User: The target is the UPF0102 protein HNR25_003394 from Actinomycetes.

Target sequence: MGTRPHRGHDTGTASSPAPAPPPRTTALGRKGEDAAAAYLARSGLRILARNWRRPEGEIDIVAGHGPTIVVAEVKTRTGLRFGSPLEAVAAAKRRRLRRLARRWAAEHGAAGRPLRIDVVCVLAPRDGRVFIRHHRGVA

Starting minibinder: MMTDKEILREILDEMREDAEIGAWYFKYKNGKEILVYYSDDGKLNYDVPDDLKDALKEYKEENQ

The two are predicted to dock like this:
Amino acid sequence: MGTRPHRGHDTGTASSPAPAPPPRTTALGRKGEDAAAAYLARSGLRILARNWRRPEGEIDIVAGHGPTIVVAEVKTRTGLRFGSPLEAVAAAKRRRLRRLARRWAAEHGAAGRPLRIDVVCVLAPRDGRVFIRHHRGVA
Amino acid sequence: MMTDKEILREILDEMREDAEIGAWYFKYKNGKEILVYYSDDGKLNYDVPDDLKDALKEYKEENQ
């Protein structure tokens, strides 16, 4: 199951081999992120930011849940069945997300609040249905 | 093609089988929704359409 993660690695160098195309925001990725945000809001979280970017990376969704700042990584798929395993978020990615979360909190007057990293896996087949698995506190 | 009852049962089975899932949400094309989630106190909660409430009751009785 492949989600093309959107990345905040847009800070390039002047010298490189043949350049890869930049990561693109797809219609599927936008649909998945919109669905994840709507689901989180319906679930009582307050959406504070989306697609928050800094040179070291990007946070898909920042949300508040009581005193806790929740950073949600959104993974979008089209051809998934029930029971598919959650793709792991690599340890390096988890560490980067925690650093970005701390930076967001410092920049927005929320330093010292508890932080939580979540994964929201969106299955969005083309027939208009939406499936979401929400894993809380993965990092 | 899964029926509404089958979708509900798959969601409930996954929630029972994988403790790391905090919530499952399914939205039909017609806007009908299934939401199964753990609240902050650890209690499992069910928000299902009225036409699935009997199926939910049956599931709970089967899996006590």

All structures and effects discussed here come from computation, not from laboratory measurement.

What happens with tyrosine in place of the binder's Ile21 and valine in place of its Lys27?

Model: Ile21, in a loop, rests against target His135, while Lys27, on the first strand, shares a backbone hydrogen bond with target Val130. Computed binding goes down, and the binder has no reliable placement. Neither change can be blamed alone, and the starting design remains the baseline.

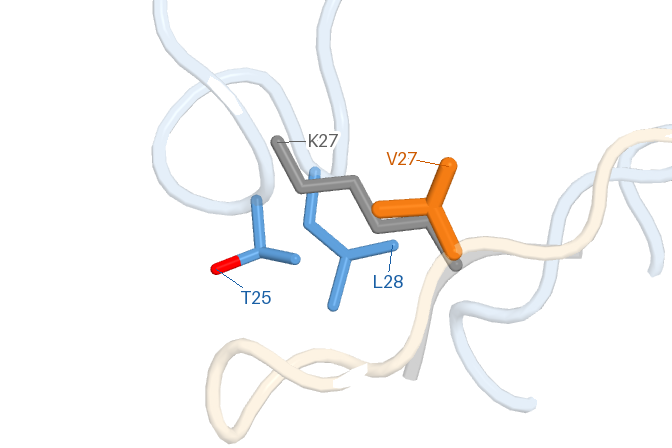
Valine in place of Lys27 near target Thr25 and Leu28, with the old binder overlaid on the new pose, the old side chain gray, the new one orange and target residues blue. In every panel, a dashed line is a polar contact in that particular model; only those that persist from model to model count as bonds in the text.

User: What about serine in place of both Gly22 and Lys27?

Model: Both lie on the first strand, pairing through their backbones with target His134 and Val130, respectively. Predicted affinity increases, making this design the baseline. Both pairings survive, and Ser22 also touches target Arg136 and hydrogen-bonds to its backbone. Binder Ile7 and Ile21 gain contacts with target Phe131 and Arg133, respectively. The added bond may explain the gain, though the changes are not separated.

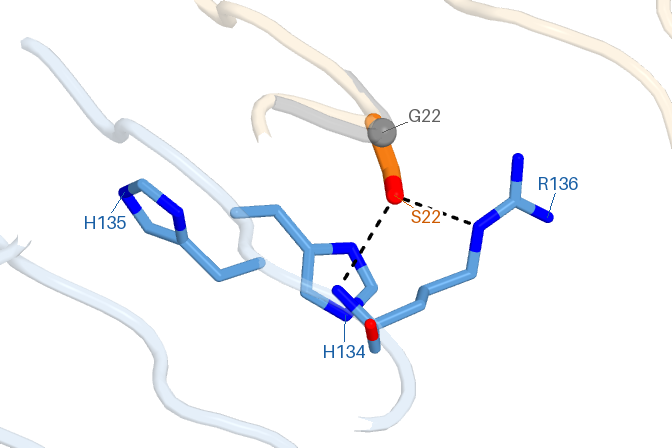
Serine in place of Gly22, with target His134, His135 and Arg136.

User: And tryptophan in place of Glu33?

Model: Glu33, on the second strand, forms a salt bridge with target Arg42. The modelled interaction gets much weaker, with no dependable pose. Trading a complementary charge for a bulky ring is the likely cause.

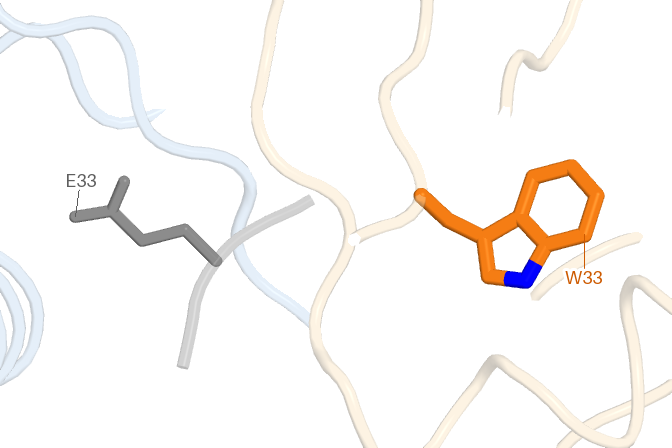
Tryptophan in place of Glu33, with the old binder overlaid on the new pose.

User: How does glycine in place of Phe26 fare?

Model: Phe26, on the first strand, lies against target Arg129 and Phe131. Predicted affinity decreases. Glycine only grazes target Gly128, and the binder shifts: its Met2 and Glu10 leave target Phe82, while its Glu14 gains a salt bridge with target Arg129. The ring probably helps hold the binder in position.

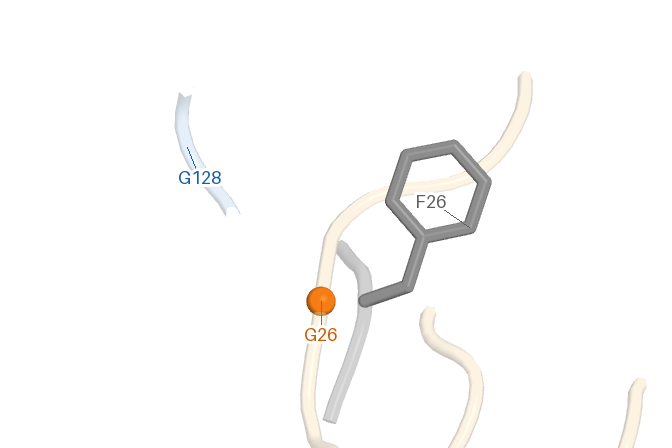
Glycine in place of Phe26 near target Gly128, with the old binder overlaid on the new pose.

User: Suppose we put serine in place of Trp24 and isoleucine in place of Ser27?

Model: Trp24 reaches from the first strand to target Phe82, Leu123, Phe131, Ile132 and Arg133, and Ser27 pairs with target Val130. Computed binding stays about the same, so neither change is kept. Ser24 only brushes the target, Ile27 retains the pairing, and binder Ile11 meets target Phe131. Either the tryptophan matters less than its contacts suggest, or the strand-favoring isoleucine offsets its loss.

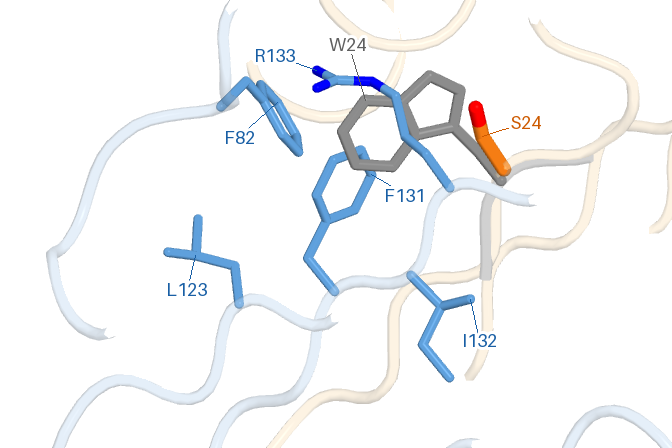
Serine in place of Trp24, with target Phe82, Leu123, Phe131, Ile132 and Arg133.

User: What does tyrosine in place of Ile11 do?

Model: Ile11, in the first helix, touches target Phe82. Predicted affinity decreases sharply, and no trustworthy arrangement emerges. The larger ring may not fit between the helix and the target.

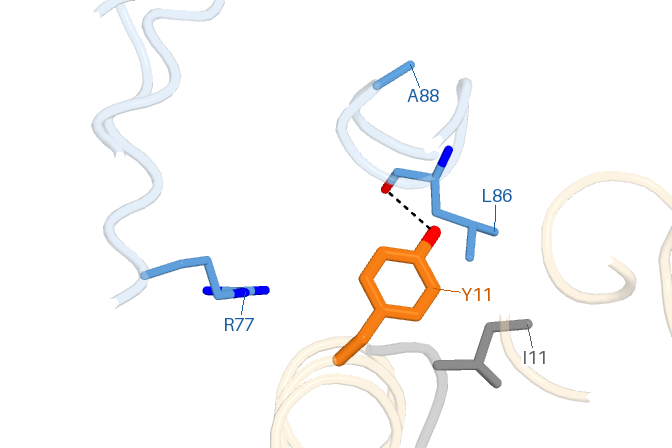
Tyrosine in place of Ile11 near target Arg77, Leu86 and Ala88, with the old binder overlaid on the new pose.

User: And serine in place of Ala23?

Model: Ala23, on the first strand, shares a backbone hydrogen bond with target His134. Computed binding goes down steeply, and the pose becomes uncertain. Serine could make the same bond, so that contact does not explain it; perhaps the site disfavors a polar group.

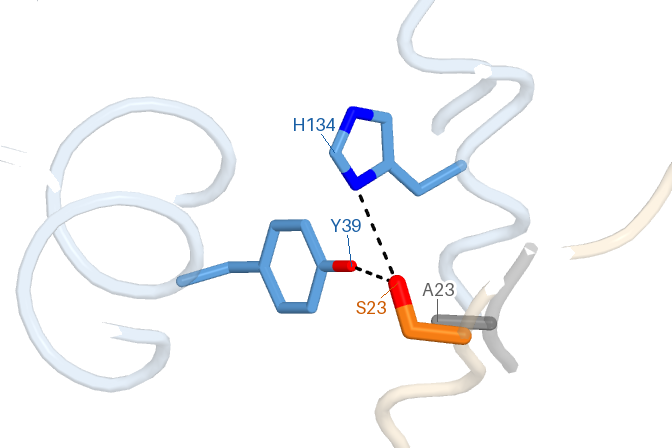
Serine in place of Ala23, with target Tyr39 and His134.

User: What about valine in place of Leu35?

Model: Leu35, on the second strand, just reaches target Tyr39 and Arg42. The modelled interaction gets weaker. Valine makes no consistent target contact, and binder Ile11 and Ile21 lose touch with target Phe82 and Arg133, respectively. Leucine may support the interface indirectly, through the binder's own packing.

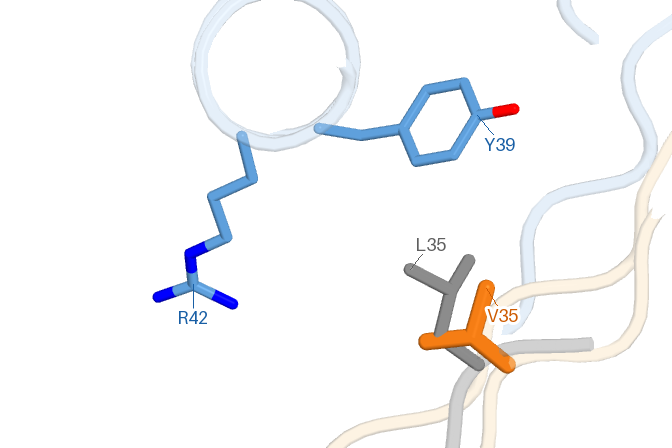
Valine in place of Leu35, with target Tyr39 and Arg42.

User: How about methionine in place of Tyr25?

Model: Tyr25, on the first strand, nestles against target Tyr39, Arg42 and Ile132, also pairing with the backbone of Ile132. Predicted affinity decreases. Methionine keeps all of this except the Arg42 contact, suggesting that a broad ring covers the target's helix better than a flexible chain.

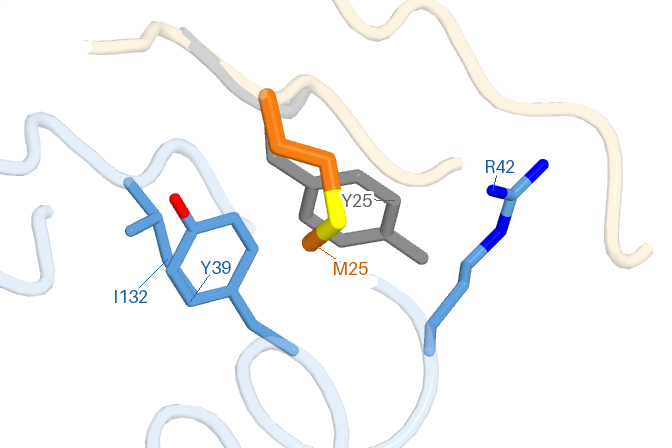
Methionine in place of Tyr25, with target Tyr39, Arg42 and Ile132.

User: What follows from glutamine in place of Ala23?

Model: The baseline's alanine pairs with the backbone of target His134. With glutamine, the modelled interaction gets far weaker and the binder cannot be placed reliably. Together with the serine result, this points to a preference for a small, nonpolar side chain.

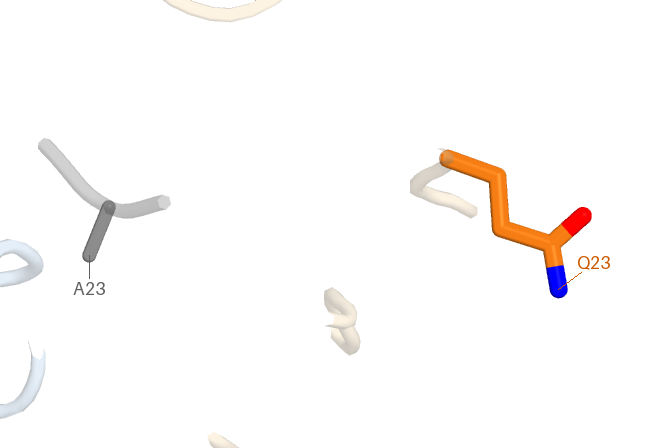
Glutamine in place of Ala23, with the old binder overlaid on the new pose.

User: And histidine in place of Phe26?

Model: The phenyl ring sits against target Arg129 and Phe131. Computed binding goes down a long way, leaving no convincing pose. Histidine is aromatic too, but probably too polar or too small for this patch.

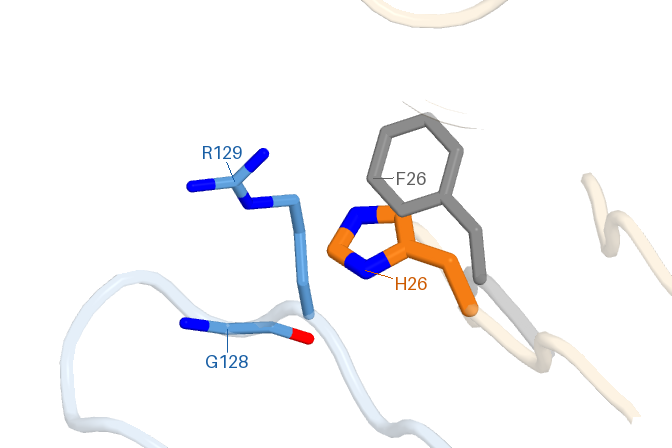
Histidine in place of Phe26 near target Gly128 and Arg129, with the old binder overlaid on the new pose.

User: What happens with methionine in place of Ser27?

Model: Ser27 meets target Val130 through a backbone hydrogen bond. Predicted affinity decreases. Methionine keeps the bond and also leans on Val130, but binder Ile7, Ile11 and Ile21 each lose a target contact. Those losses seem to outweigh the local gain.

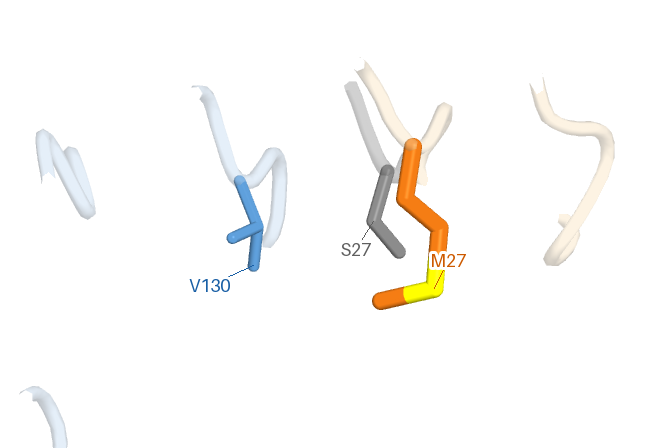
Methionine in place of Ser27, with target Val130.

User: What about threonine in place of Ile21 together with tyrosine in place of Glu33?

Model: Ile21 touches target Arg133, and Glu33 makes the salt bridge with target Arg42. The modelled interaction gets much weaker, and the placement is doubtful. Losing the bridge would fit the earlier tryptophan result at position 33, but threonine may contribute too.

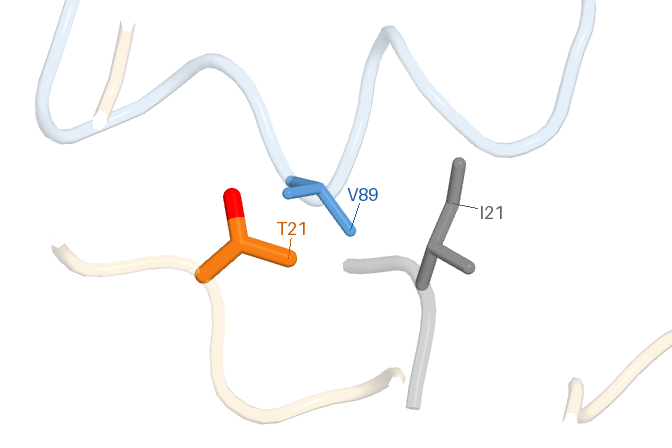
Threonine in place of Ile21 near target Val89, with the old binder overlaid on the new pose.

User: How does glutamine in place of Glu14 fare?

Model: Glu14, in the first helix, hydrogen-bonds to the backbone of target Gly83 and forms a salt bridge with target Arg133. Computed binding goes up, and Gln14 joins both serines in the baseline. It settles against target Phe82 and bonds to that residue's backbone, although binder Asp47 loses its salt bridge with target Arg42. A neutral amide may sit more easily than a charge beside this aromatic ring.

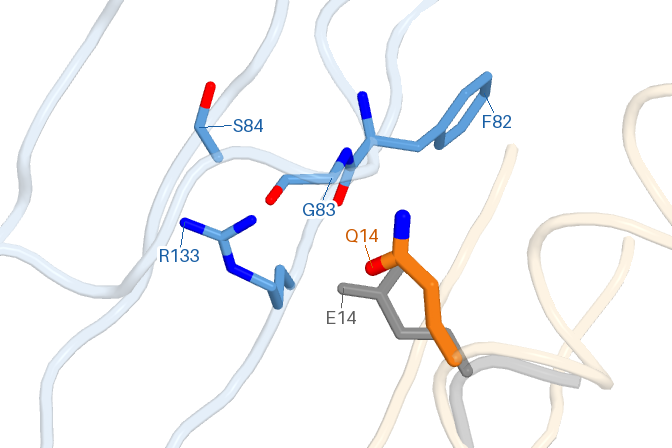
Glutamine in place of Glu14, with target Phe82, Gly83, Ser84 and Arg133.

User: And tyrosine in place of Phe26?

Model: Phe26 still rests on target Arg129 and Phe131. Predicted affinity decreases greatly. Tyrosine keeps both contacts and the bridge from binder Asp47 returns, but binder Ile7, Gln14 and Ile21 lose packing against the target. Accommodating the hydroxyl may disturb the wider fit.

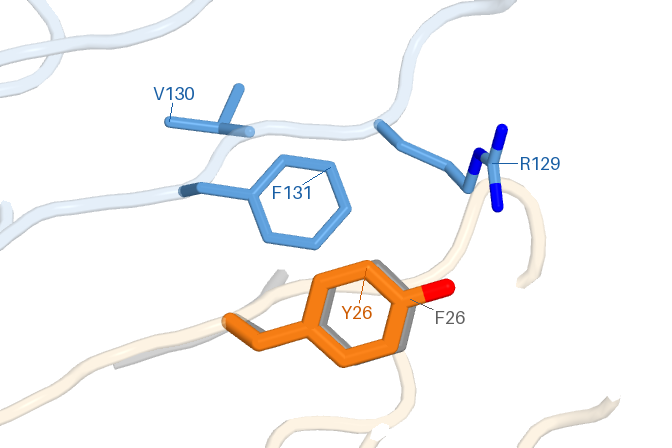
Tyrosine in place of Phe26, with target Arg129, Val130 and Phe131.

User: What does lysine in place of Ser27 do?

Model: Ser27 pairs with the backbone of target Val130. With the starting lysine back, the modelled interaction gets stronger, and this becomes the baseline. Lys27 only skims Val130, while binder Asp47 regains its salt bridge with target Arg42. The local contacts do not explain the gain, which may be indirect.

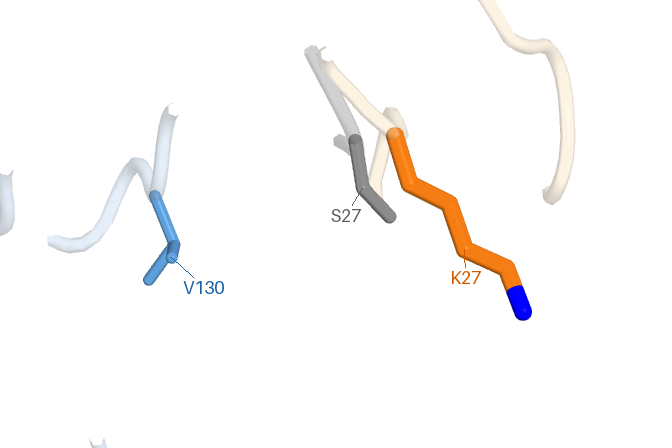
Lysine in place of Ser27, with target Val130.

User: How about serine in place of Ile21?

Model: Ile21 lies across target Arg133 and His135. Computed binding goes down. Serine makes only glancing contacts there, and binder Trp24 loses target Leu123 and Ile132, despite some gains elsewhere. The loop probably needs isoleucine's nonpolar bulk.

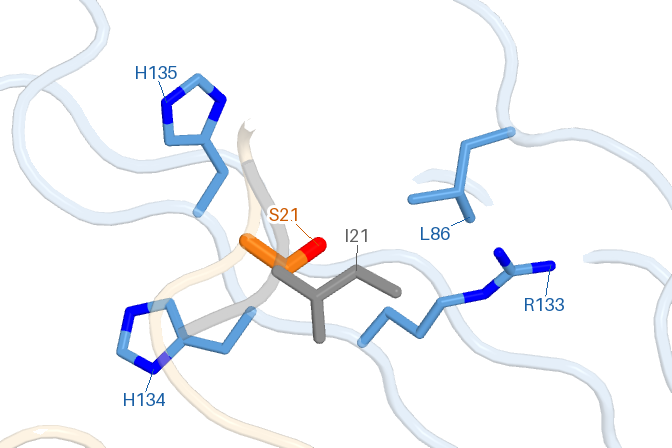
Serine in place of Ile21, with target Leu86, Arg133, His134 and His135.

User: And glutamine in place of Ser22?

Model: Ser22 pairs with target His134, touches target Arg136 and bonds to its backbone. Predicted affinity decreases sharply. Glutamine keeps the pairing and touches both residues, but neither it nor binder Tyr38 now bonds to the Arg136 backbone. The site seems to suit a short polar group, which glycine lacks and glutamine overshoots.

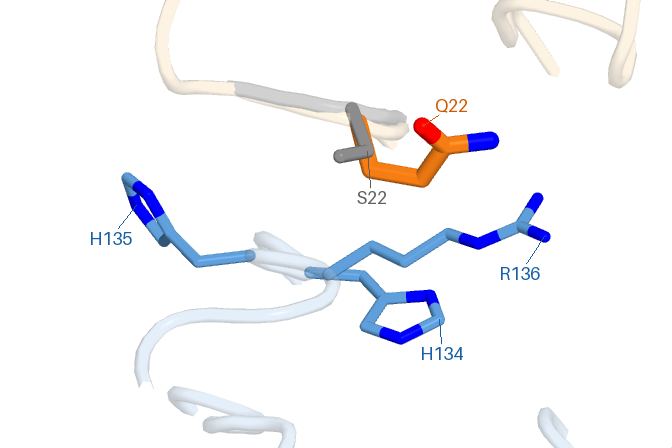
Glutamine in place of Ser22, with target His134, His135 and Arg136.

User: Which design comes out best, and what does this target want?

Model: The best design is: MMTDKEILREILDQMREDAEISAWYFKYKNGKEILVYYSDDGKLNYDVPDDLKDALKEYKEENQ

It differs from the start by glutamine in place of Glu14 and serine in place of Gly22. Its predicted affinity is far higher, and its interface is modelled with confidence.

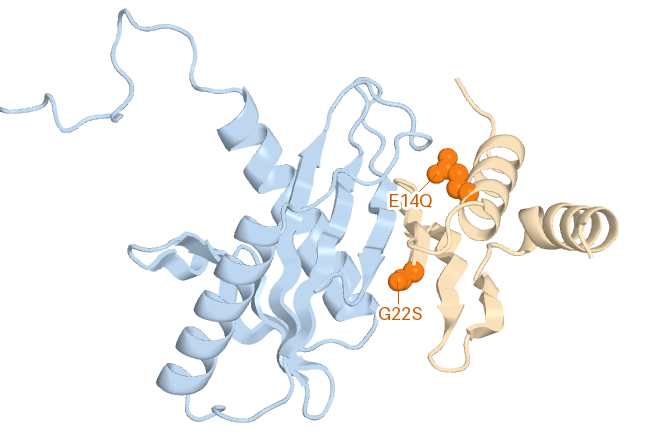
The whole final complex, with the target pale blue, the binder pale orange and the changed side chains, Gln14 and Ser22, as orange spheres.

The predictions favor a binder strand paired with the target's strand at Ile132 and His134. Along that part of the binder, they favor nonpolar bulk at 21, a short hydroxyl at 22, a small alanine at 23, an aromatic tyrosine at 25 and an unsubstituted phenyl ring at 26. Binder Trp24 makes broad contact but can be replaced, at least alongside isoleucine at 27; lysine at 27 is preferred to serine or methionine.

On one flank, target Phe82 is best served by the binder's neutral Gln14, with Ile11 nearby. On the other, target Arg42 meets the binder's acidic Glu33 and Asp47, with Leu35 as likely support. The predictions argue against polar side chains at 23, polar rings or glycine at 26, a long side chain at 22, smaller residues at 21 or 35, and large aromatics at 11 or 33.